User: What surface of MafB, from Pseudomonadota, does this antibody Fv cover?
Target sequence: MAGGNKSLKIGTQSVEKSTGRTIPNNLKEQLAMEEVKANPQGKTPARIPPMSDTKNGWLAKDGWVKRVQNINKVEIHYIENTRTGEKTDFKFKD
Starting Fv: VH: EVKLVESGGGLVKPGGSLKLSCAASGFTFSDAIMSWVRQSPEKRLEWVAEVQPDPDKKYYPDTVTGRFTISRDNAKNILYLEMSSLRSEDTAMYYCTRFEYDDDDLELLNYWGQGTLVTVSA VL: DILLTQSPASLSASVGETVTITCRASENVNIDFAWYQQKQGKSPQLLVYNAYKLAEGVPSRFSGSGSDTQFSLKINTLQPEDFGTYYCQHYYNNSQTFGGGTKLEIK

Here is the predicted structure of the unmutated complex.
Amino acid sequence: MAGGNKSLKIGTQSVEKSTGRTIPNNLKEQLAMEEVKANPQGKTPARIPPMSDTKNGWLAKDGWVKRVQNINKVEIHYIENTRTGEKTDFKFKD
Amino acid sequence: EVKLVESGGGLVKPGGSLKLSCAASGFTFSDAIMSWVRQSPEKRLEWVAEVQPDPDKKYYPDTVTGRFTISRDNAKNILYLEMSSLRSEDTAMYYCTRFEYDDDDLELLNYWGQGTLVTVSA
Amino acid sequence: DILLTQSPASLSASVGETVTITCRASENVNIDFAWYQQKQGKSPQLLVYNAYKLAEGVPSRFSGSGSDTQFSLKINTLQPEDFGTYYCQHYYNNSQTFGGGTKLEIK
């Protein structure tokens, strides 16, 4: 469906923000991402550098942490604000 | 290529002092979490010190607290371990290690040097 | 300090067998858990981190599992090069502890 979005650009109000790949390569990845978004159970591994994404405003001082969730050998990353509960920047680990 | 090269080990009497060095290359040393891990003659592994990129953030187990001091020279890419009040149970091979995640890919960066031997004996 | 109880202390097995080494933590260490192999005369080499993730270049016959307080390393189809000593490690929070080790001898 190359170019389909170019003819229907009007009215799109929610573009998911992400710093990585959001398009699944196969059905396995699609189902894994749907599960993570529906039931986020990601954990933050120790020794991850504090969040410092100033371009998007995702800073550790504001409560943002990286989460990692593995479903059926599909590793998915997202960020969570521990003060508000907001979760965003869902992406596949390549 | 990441390299960690320890030096400064040797024979020392109980109660003595020794300063170990670890020369680091192949990565941005000032951004890394650095640690010392020792291995006894009985092959037991023990972590003995850690310093974060912020050089004031240092951590030690109870077994060495007050006797060992970790430090770093970010200009020279050298990690140090100052050991004092040494005891026979401090006899071990001392390894310099890097142990942290890459922030983009979450690949664990785990590197060990070859070690330097410290022997504490009367 | 968080203690790690690693078992067994020694293990003898034939080439082609499957072996499992276990480690129990005295407190919850989340998934901040690793396994190392050490060959004689060498520094330890990382096998598994994040409880389940294989380090770069590690053969797929190795696998890690567990979380919180109970962890296992499994070696399927044991090869002659797998002999050596294995250590578990937690790196939870700002500390580290290693297990006592498991010496794996190939018959």

Expert: Mainly the target's loop from K43 to P49, plus nearby strand residues K66, V68, E75 and H77. In that loop, R47 forms a salt bridge with HC E50 and lies against HC I33, F99 and Y101 and LC Y91. HC and LC mark the antibody's heavy and light chains, each numbered sequentially. Every structure and binding effect here is computed, with no experiment behind it.

User: Suppose someone swaps in LC D32→N. Is that an upgrade for binding?

Expert: Yes, a predicted upgrade, and it becomes the current lead. In CDR-L1, both side chains touch the target's A46 and hydrogen-bond to its backbone. Around them, backbone hydrogen bonds to the target's R47 move from HC F99 and Y101 to LC Y91 and N93. A neutral amide may suit this spot because burying it costs less than burying a charge.

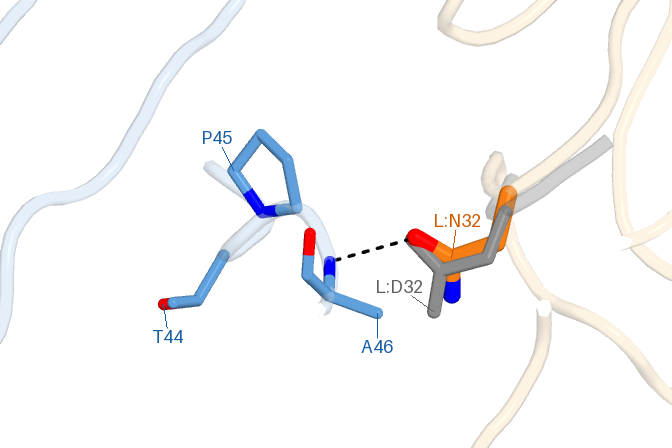
LC D32→N beside the target's T44, P45 and A46, with the old side chain gray, the new one orange and target residues blue. Only one of the repeated predictions is pictured each time, with dashes for its possible hydrogen bonds; only those that persist from model to model count as bonds in the text.

User: How does HC I33→L/LC N30→D/LC I31→F change affinity?

Expert: It probably raises it, and this variant is the new lead. LC I31 reaches only the target's K43, whereas F31 also covers P45 and V68, a nonpolar patch suited to a ring. LC D30 stays against K43, now with a complementary charge, while HC L33 loosens its contact with R47. LC Y52 also gains a hydrogen bond to the target's E75. The substitutions arrive together, so none takes sole credit.

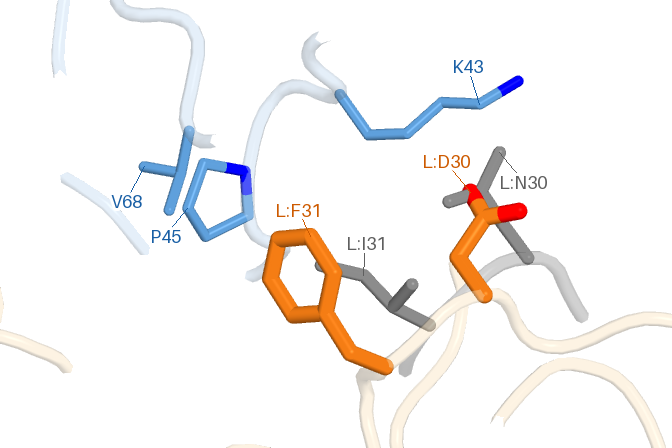
LC I31→F and LC N30→D with the target's K43, P45 and V68.

User: What's the effect of HC E50→W/HC F99→Q/LC N93→F on binding?

Expert: Negative, and strongly so in the prediction. In the current lead, HC E50 pairs with the target's R47, HC F99 lies against it and LC N93 brushes it. The variant has no reliable placement, so its contacts are unknown. Taking away the arginine's counter-charge and an aromatic neighbor is a plausible cause.

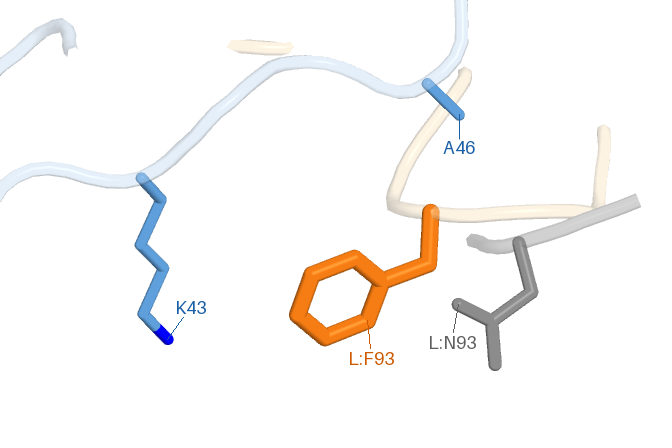
LC N93→F near the target's K43 and A46.

User: Should I expect LC F31→Q to boost binding?

Expert: No, expect a decline. Glutamine makes a hydrogen bond to the target's N70 but gives up the ring's contacts with K43, P45 and V68. The polar bond apparently cannot repay that lost packing.

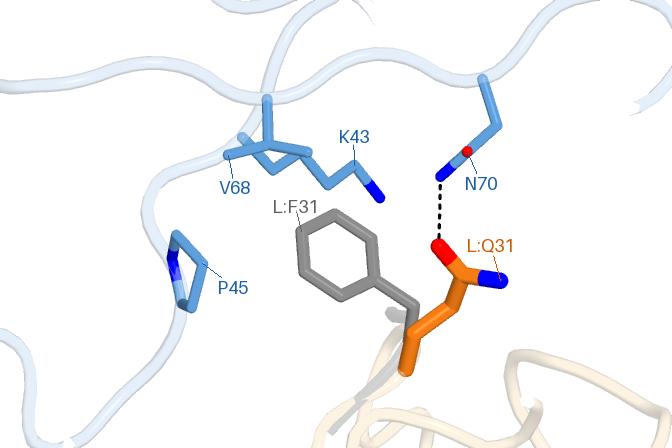
LC F31→Q among the target's K43, P45, V68 and N70.

User: Would HC Y101→R be an upgrade?

Expert: No, a large predicted downgrade. This CDR-H3 tyrosine rests against the target's P45 and I48 and makes a backbone hydrogen bond with R47. With arginine, the complex cannot be modelled dependably. The likely trouble is losing a ring on nonpolar residues while bringing positive charge close to R47.

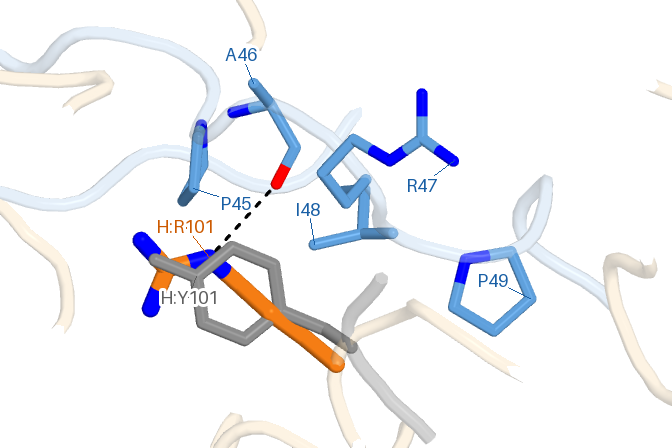
HC Y101→R beside the target's loop from P45 to P49.

User: How does LC S95→R change affinity?

Expert: It probably leaves it unchanged, so the current lead keeps serine. Either residue in this CDR-L3 position hydrogen-bonds to the target's R47 through its own backbone, which may be why the side chain matters little.

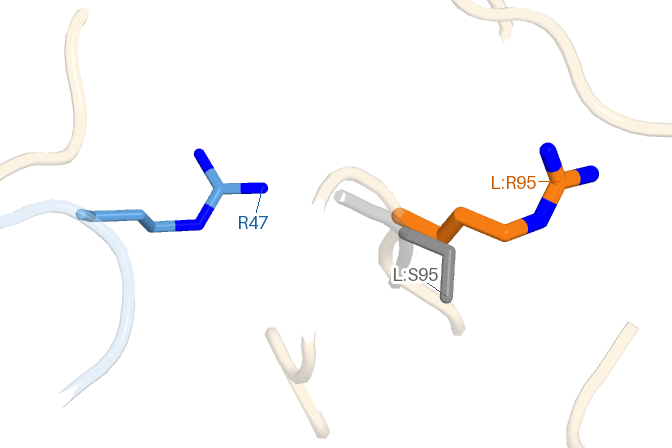
LC S95→R near the target's R47.

User: What does LC F31→Y do for binding?

Expert: Negative, by a wide predicted margin. Tyrosine adds only a hydroxyl, yet it holds no stable contact with the target, where phenylalanine covers K43, P45 and V68. Nearby, LC Y52 trades packing against the target's N70 for a hydrogen bond. The patch may have no room or partner for the hydroxyl.

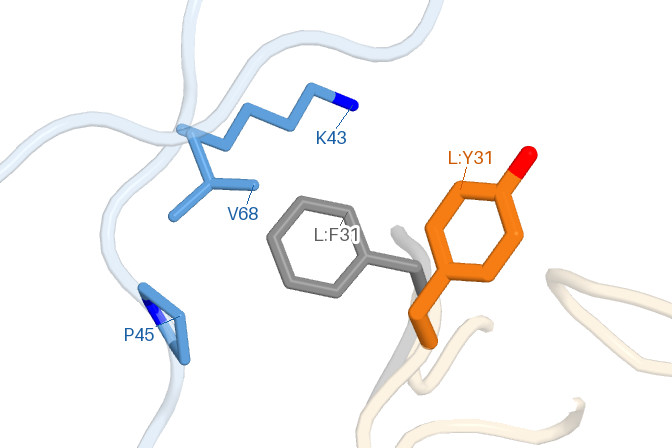
LC F31→Y with the target's K43, P45 and V68.

User: Should I expect a boost from HC F99→I/HC D104→T/LC F31→Y?

Expert: No, expect a steep decline, with no trustworthy binding geometry. HC F99 normally flanks the target's R47, while HC D104 has no lasting contact to lose. LC F31→Y is already very unfavorable alone and could account for the result, so this says little about the HC substitutions.

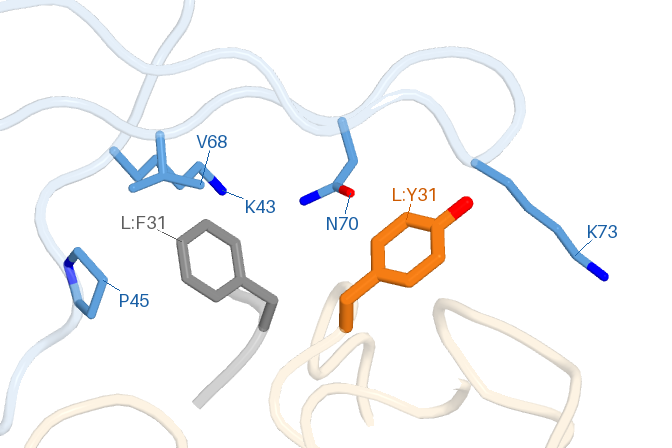
LC F31→Y near the target's K43, P45, V68, N70 and K73.

User: Suppose HC E100→Y/LC F31→E/LC Y52→N goes in. Is that an upgrade?

Expert: No, a major downgrade in the prediction. LC E31 only grazes the target's K43, leaving P45 and V68. In CDR-L2, N52 loses the tyrosine's packing against N70 and E75 and its hydrogen bond to E75. HC Y100 loses the glutamate's faint contact with R47. Removing both LC rings is the likeliest explanation.

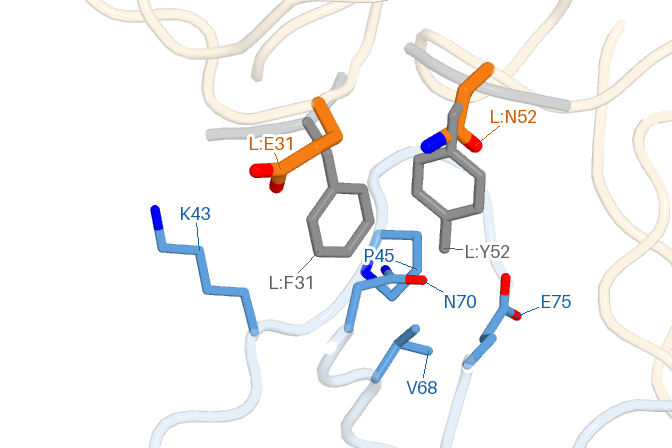
LC F31→E and LC Y52→N with the target's K43, P45, V68, N70 and E75.

User: What happens to affinity with HC D102→N/LC F31→L/LC Y52→Q?

Expert: It probably falls sharply, and the predicted arrangement is too uncertain to read. HC D102 only skims the target's P49, but LC F31 and Y52 together cover K43, P45, V68, N70 and E75. Leucine and glutamine may be poor stand-ins for flat rings, though their effects cannot be separated.

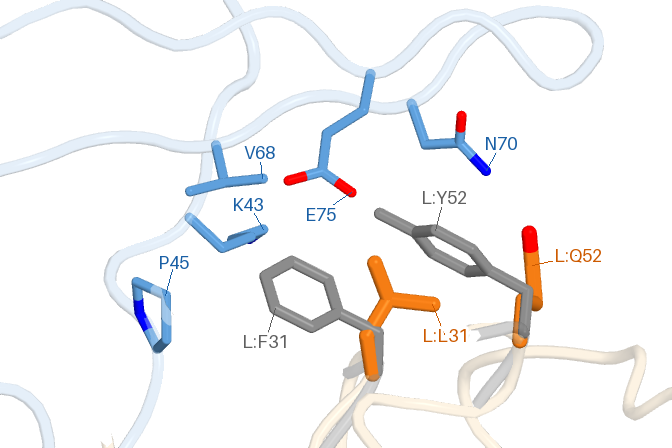
LC F31→L and LC Y52→Q, laid onto the earlier design's pose, with the target's K43, P45, V68, N70 and E75.

User: And the effect of HC E100→R/HC Y101→E/LC N94→L?

Expert: Negative, heavily so as modelled, and without a credible placement. HC E100 and LC N94 have only marginal contact with the target's R47, whereas HC Y101 covers P45 and I48. Variants with either charge at HC 101 fare badly, which suggests that the ring matters, although the other substitutions may contribute here.

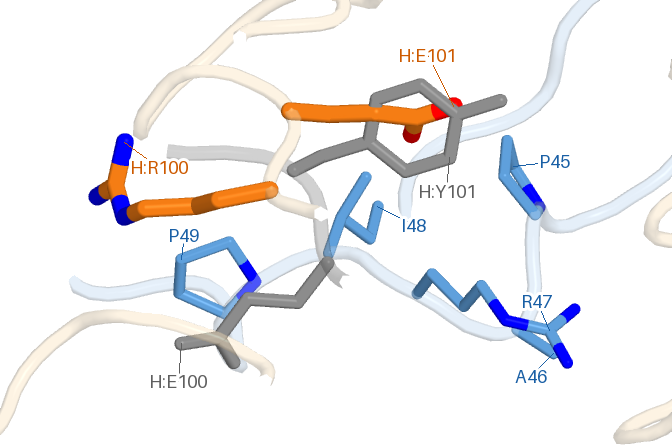
HC Y101→E and HC E100→R beside the target's P45, A46, R47, I48 and P49.

User: Should I expect LC K53→N to boost binding?

Expert: Yes, a boost is likely, and this becomes the current lead. The CDR-L2 lysine forms a salt bridge with the target's E75 but sits close to its positive K93. Asparagine hydrogen-bonds to E75 and settles against K93. LC Y52 loses its hydrogen bond to E75, while LC Y49 gains one to K93 and HC D105 engages K93 and the backbone of D94. Relieving the repulsion seems to be worth more than the salt bridge.

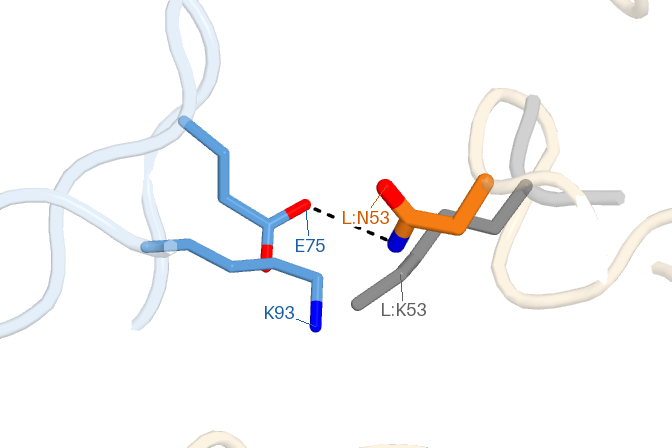
LC K53→N with the target's E75 and K93.

User: Would swapping in HC F99→L/HC D103→P/LC S95→N be an upgrade?

Expert: No, a predicted downgrade. HC L99 still lies against the target's R47, LC N95 keeps the backbone bond to it, and HC P103 meets P49 where aspartate only brushes M51. However, HC D105 lets go of the target's K93 and D94. Proline may reshape CDR-H3, but no variant tests it alone.

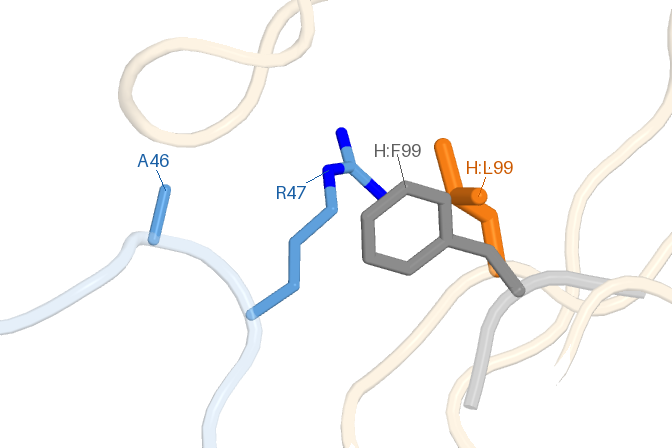
HC F99→L next to the target's A46 and R47.

User: How does HC E50→D/HC D103→N/LC Y92→S change affinity?

Expert: It probably raises it, making this the current lead. In CDR-H2, the shorter D50 keeps the salt bridge with the target's R47. HC 103 and LC 92 remain peripheral, now skimming P49 and A46 respectively. LC Y91 comes to rest against R47, while backbone bonds to it from LC Y91, N93 and S95 disappear. These contacts do not clearly explain the gain.

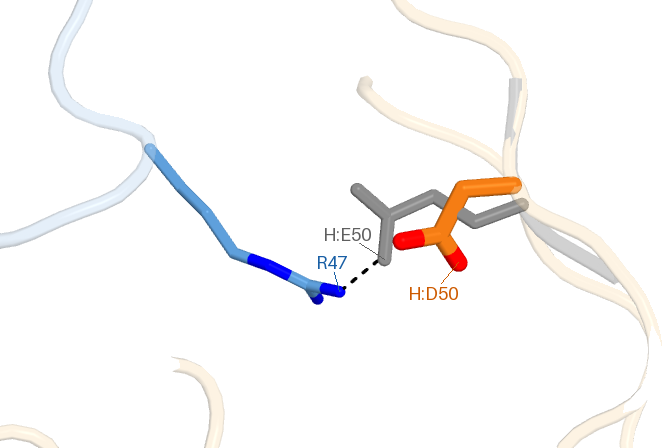
HC E50→D with the target's R47.

User: What's the verdict on HC F99→I/HC L106→T/LC N32→L?

Expert: Negative, with a large predicted loss and a shifted binding position. HC I99 leaves the target's R47. HC T106 keeps H77 but exchanges I48 and K66 for K91 and K93. LC L32 touches P45, but its side chain cannot make the hydrogen bond to A46. Several anchors change together, so the blame cannot be assigned.

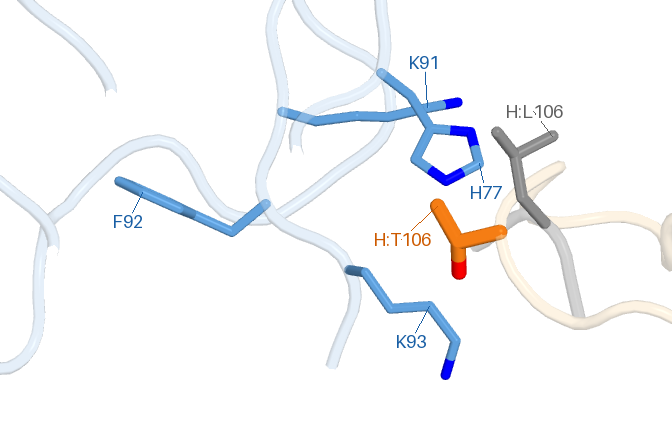
HC L106→T with the target's H77, K91, F92 and K93, the old binder laid onto the new pose.

User: Should I expect HC L33→Y/HC D105→F/LC S92→G to boost binding?

Expert: No, expect a decline. HC D105 has a salt bridge with the target's K93 and a hydrogen bond to the backbone of D94, whereas F105 lies against I48 and K66. HC Y33 loosens contact with R47, and LC G92 gains a backbone bond to it. The antibody moves, and LC F31 slips off the target's V68. Losing the acidic anchor may contribute.

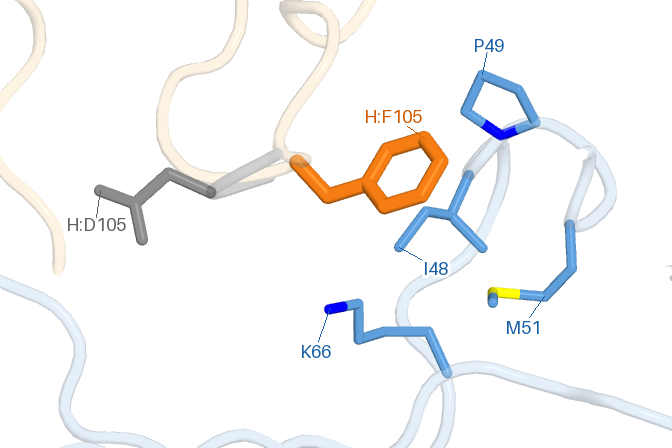
HC D105→F with the target's I48, P49, M51 and K66, the old binder laid onto the new pose.

User: Suppose someone swaps in LC N32→S. Is that an upgrade?

Expert: No, the prediction is a downgrade. Serine keeps the hydrogen bond to the target's A46 backbone but no longer fits against that residue, and HC Y101 loses P45. The position seems to need asparagine's bulk as well as its polarity.

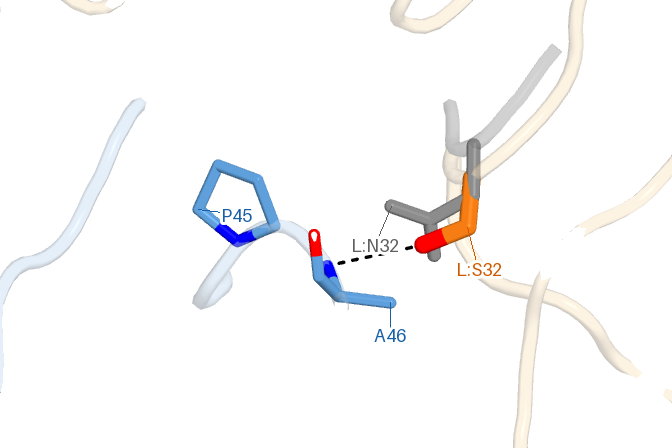
LC N32→S beside the target's P45 and A46.

User: Which design comes out best overall?

Expert: The one carrying HC I33→L/E50→D/D103→N and LC N30→D/I31→F/D32→N/K53→N/Y92→S. It is predicted to bind far better than the start, with a confidently modelled interface.
Final Fv: VH: EVKLVESGGGLVKPGGSLKLSCAASGFTFSDALMSWVRQSPEKRLEWVADVQPDPDKKYYPDTVTGRFTISRDNAKNILYLEMSSLRSEDTAMYYCTRFEYDNDDLELLNYWGQGTLVTVSA VL: DILLTQSPASLSASVGETVTITCRASENVDFNFAWYQQKQGKSPQLLVYNAYNLAEGVPSRFSGSGSDTQFSLKINTLQPEDFGTYYCQHYSNNSQTFGGGTKLEIK

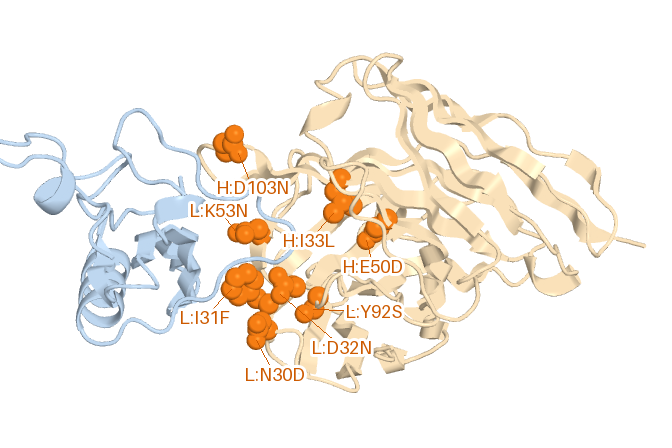
The whole final complex, with the target pale blue, the binder pale orange and side chains that differ from the start as orange spheres.

User: What does this target want from a binder?

Expert: The predictions favor surrounding the target's R47 with an acid at HC 50 and with packing from HC L33, F99 and Y101 and LC Y91. They favor phenylalanine at LC 31 over the target's K43, P45 and V68, tyrosine at HC 101 over P45 and I48, and neutral asparagine at LC 32 against A46 and at LC 53 between E75 and K93.

The best design also pairs LC D30 with the target's K43 and HC D105 with K93, and sets HC L106 against I48, K66 and H77 and LC Y52 against N70. The evidence for those is less direct, since they change only in combinations.

The predictions argue against polar replacements at LC 31, even tyrosine, against charge at HC 101 and against shrinking LC 32 to serine. They also disfavor lysine at LC 53, where the salt bridge with the target's E75 comes with a like charge beside K93.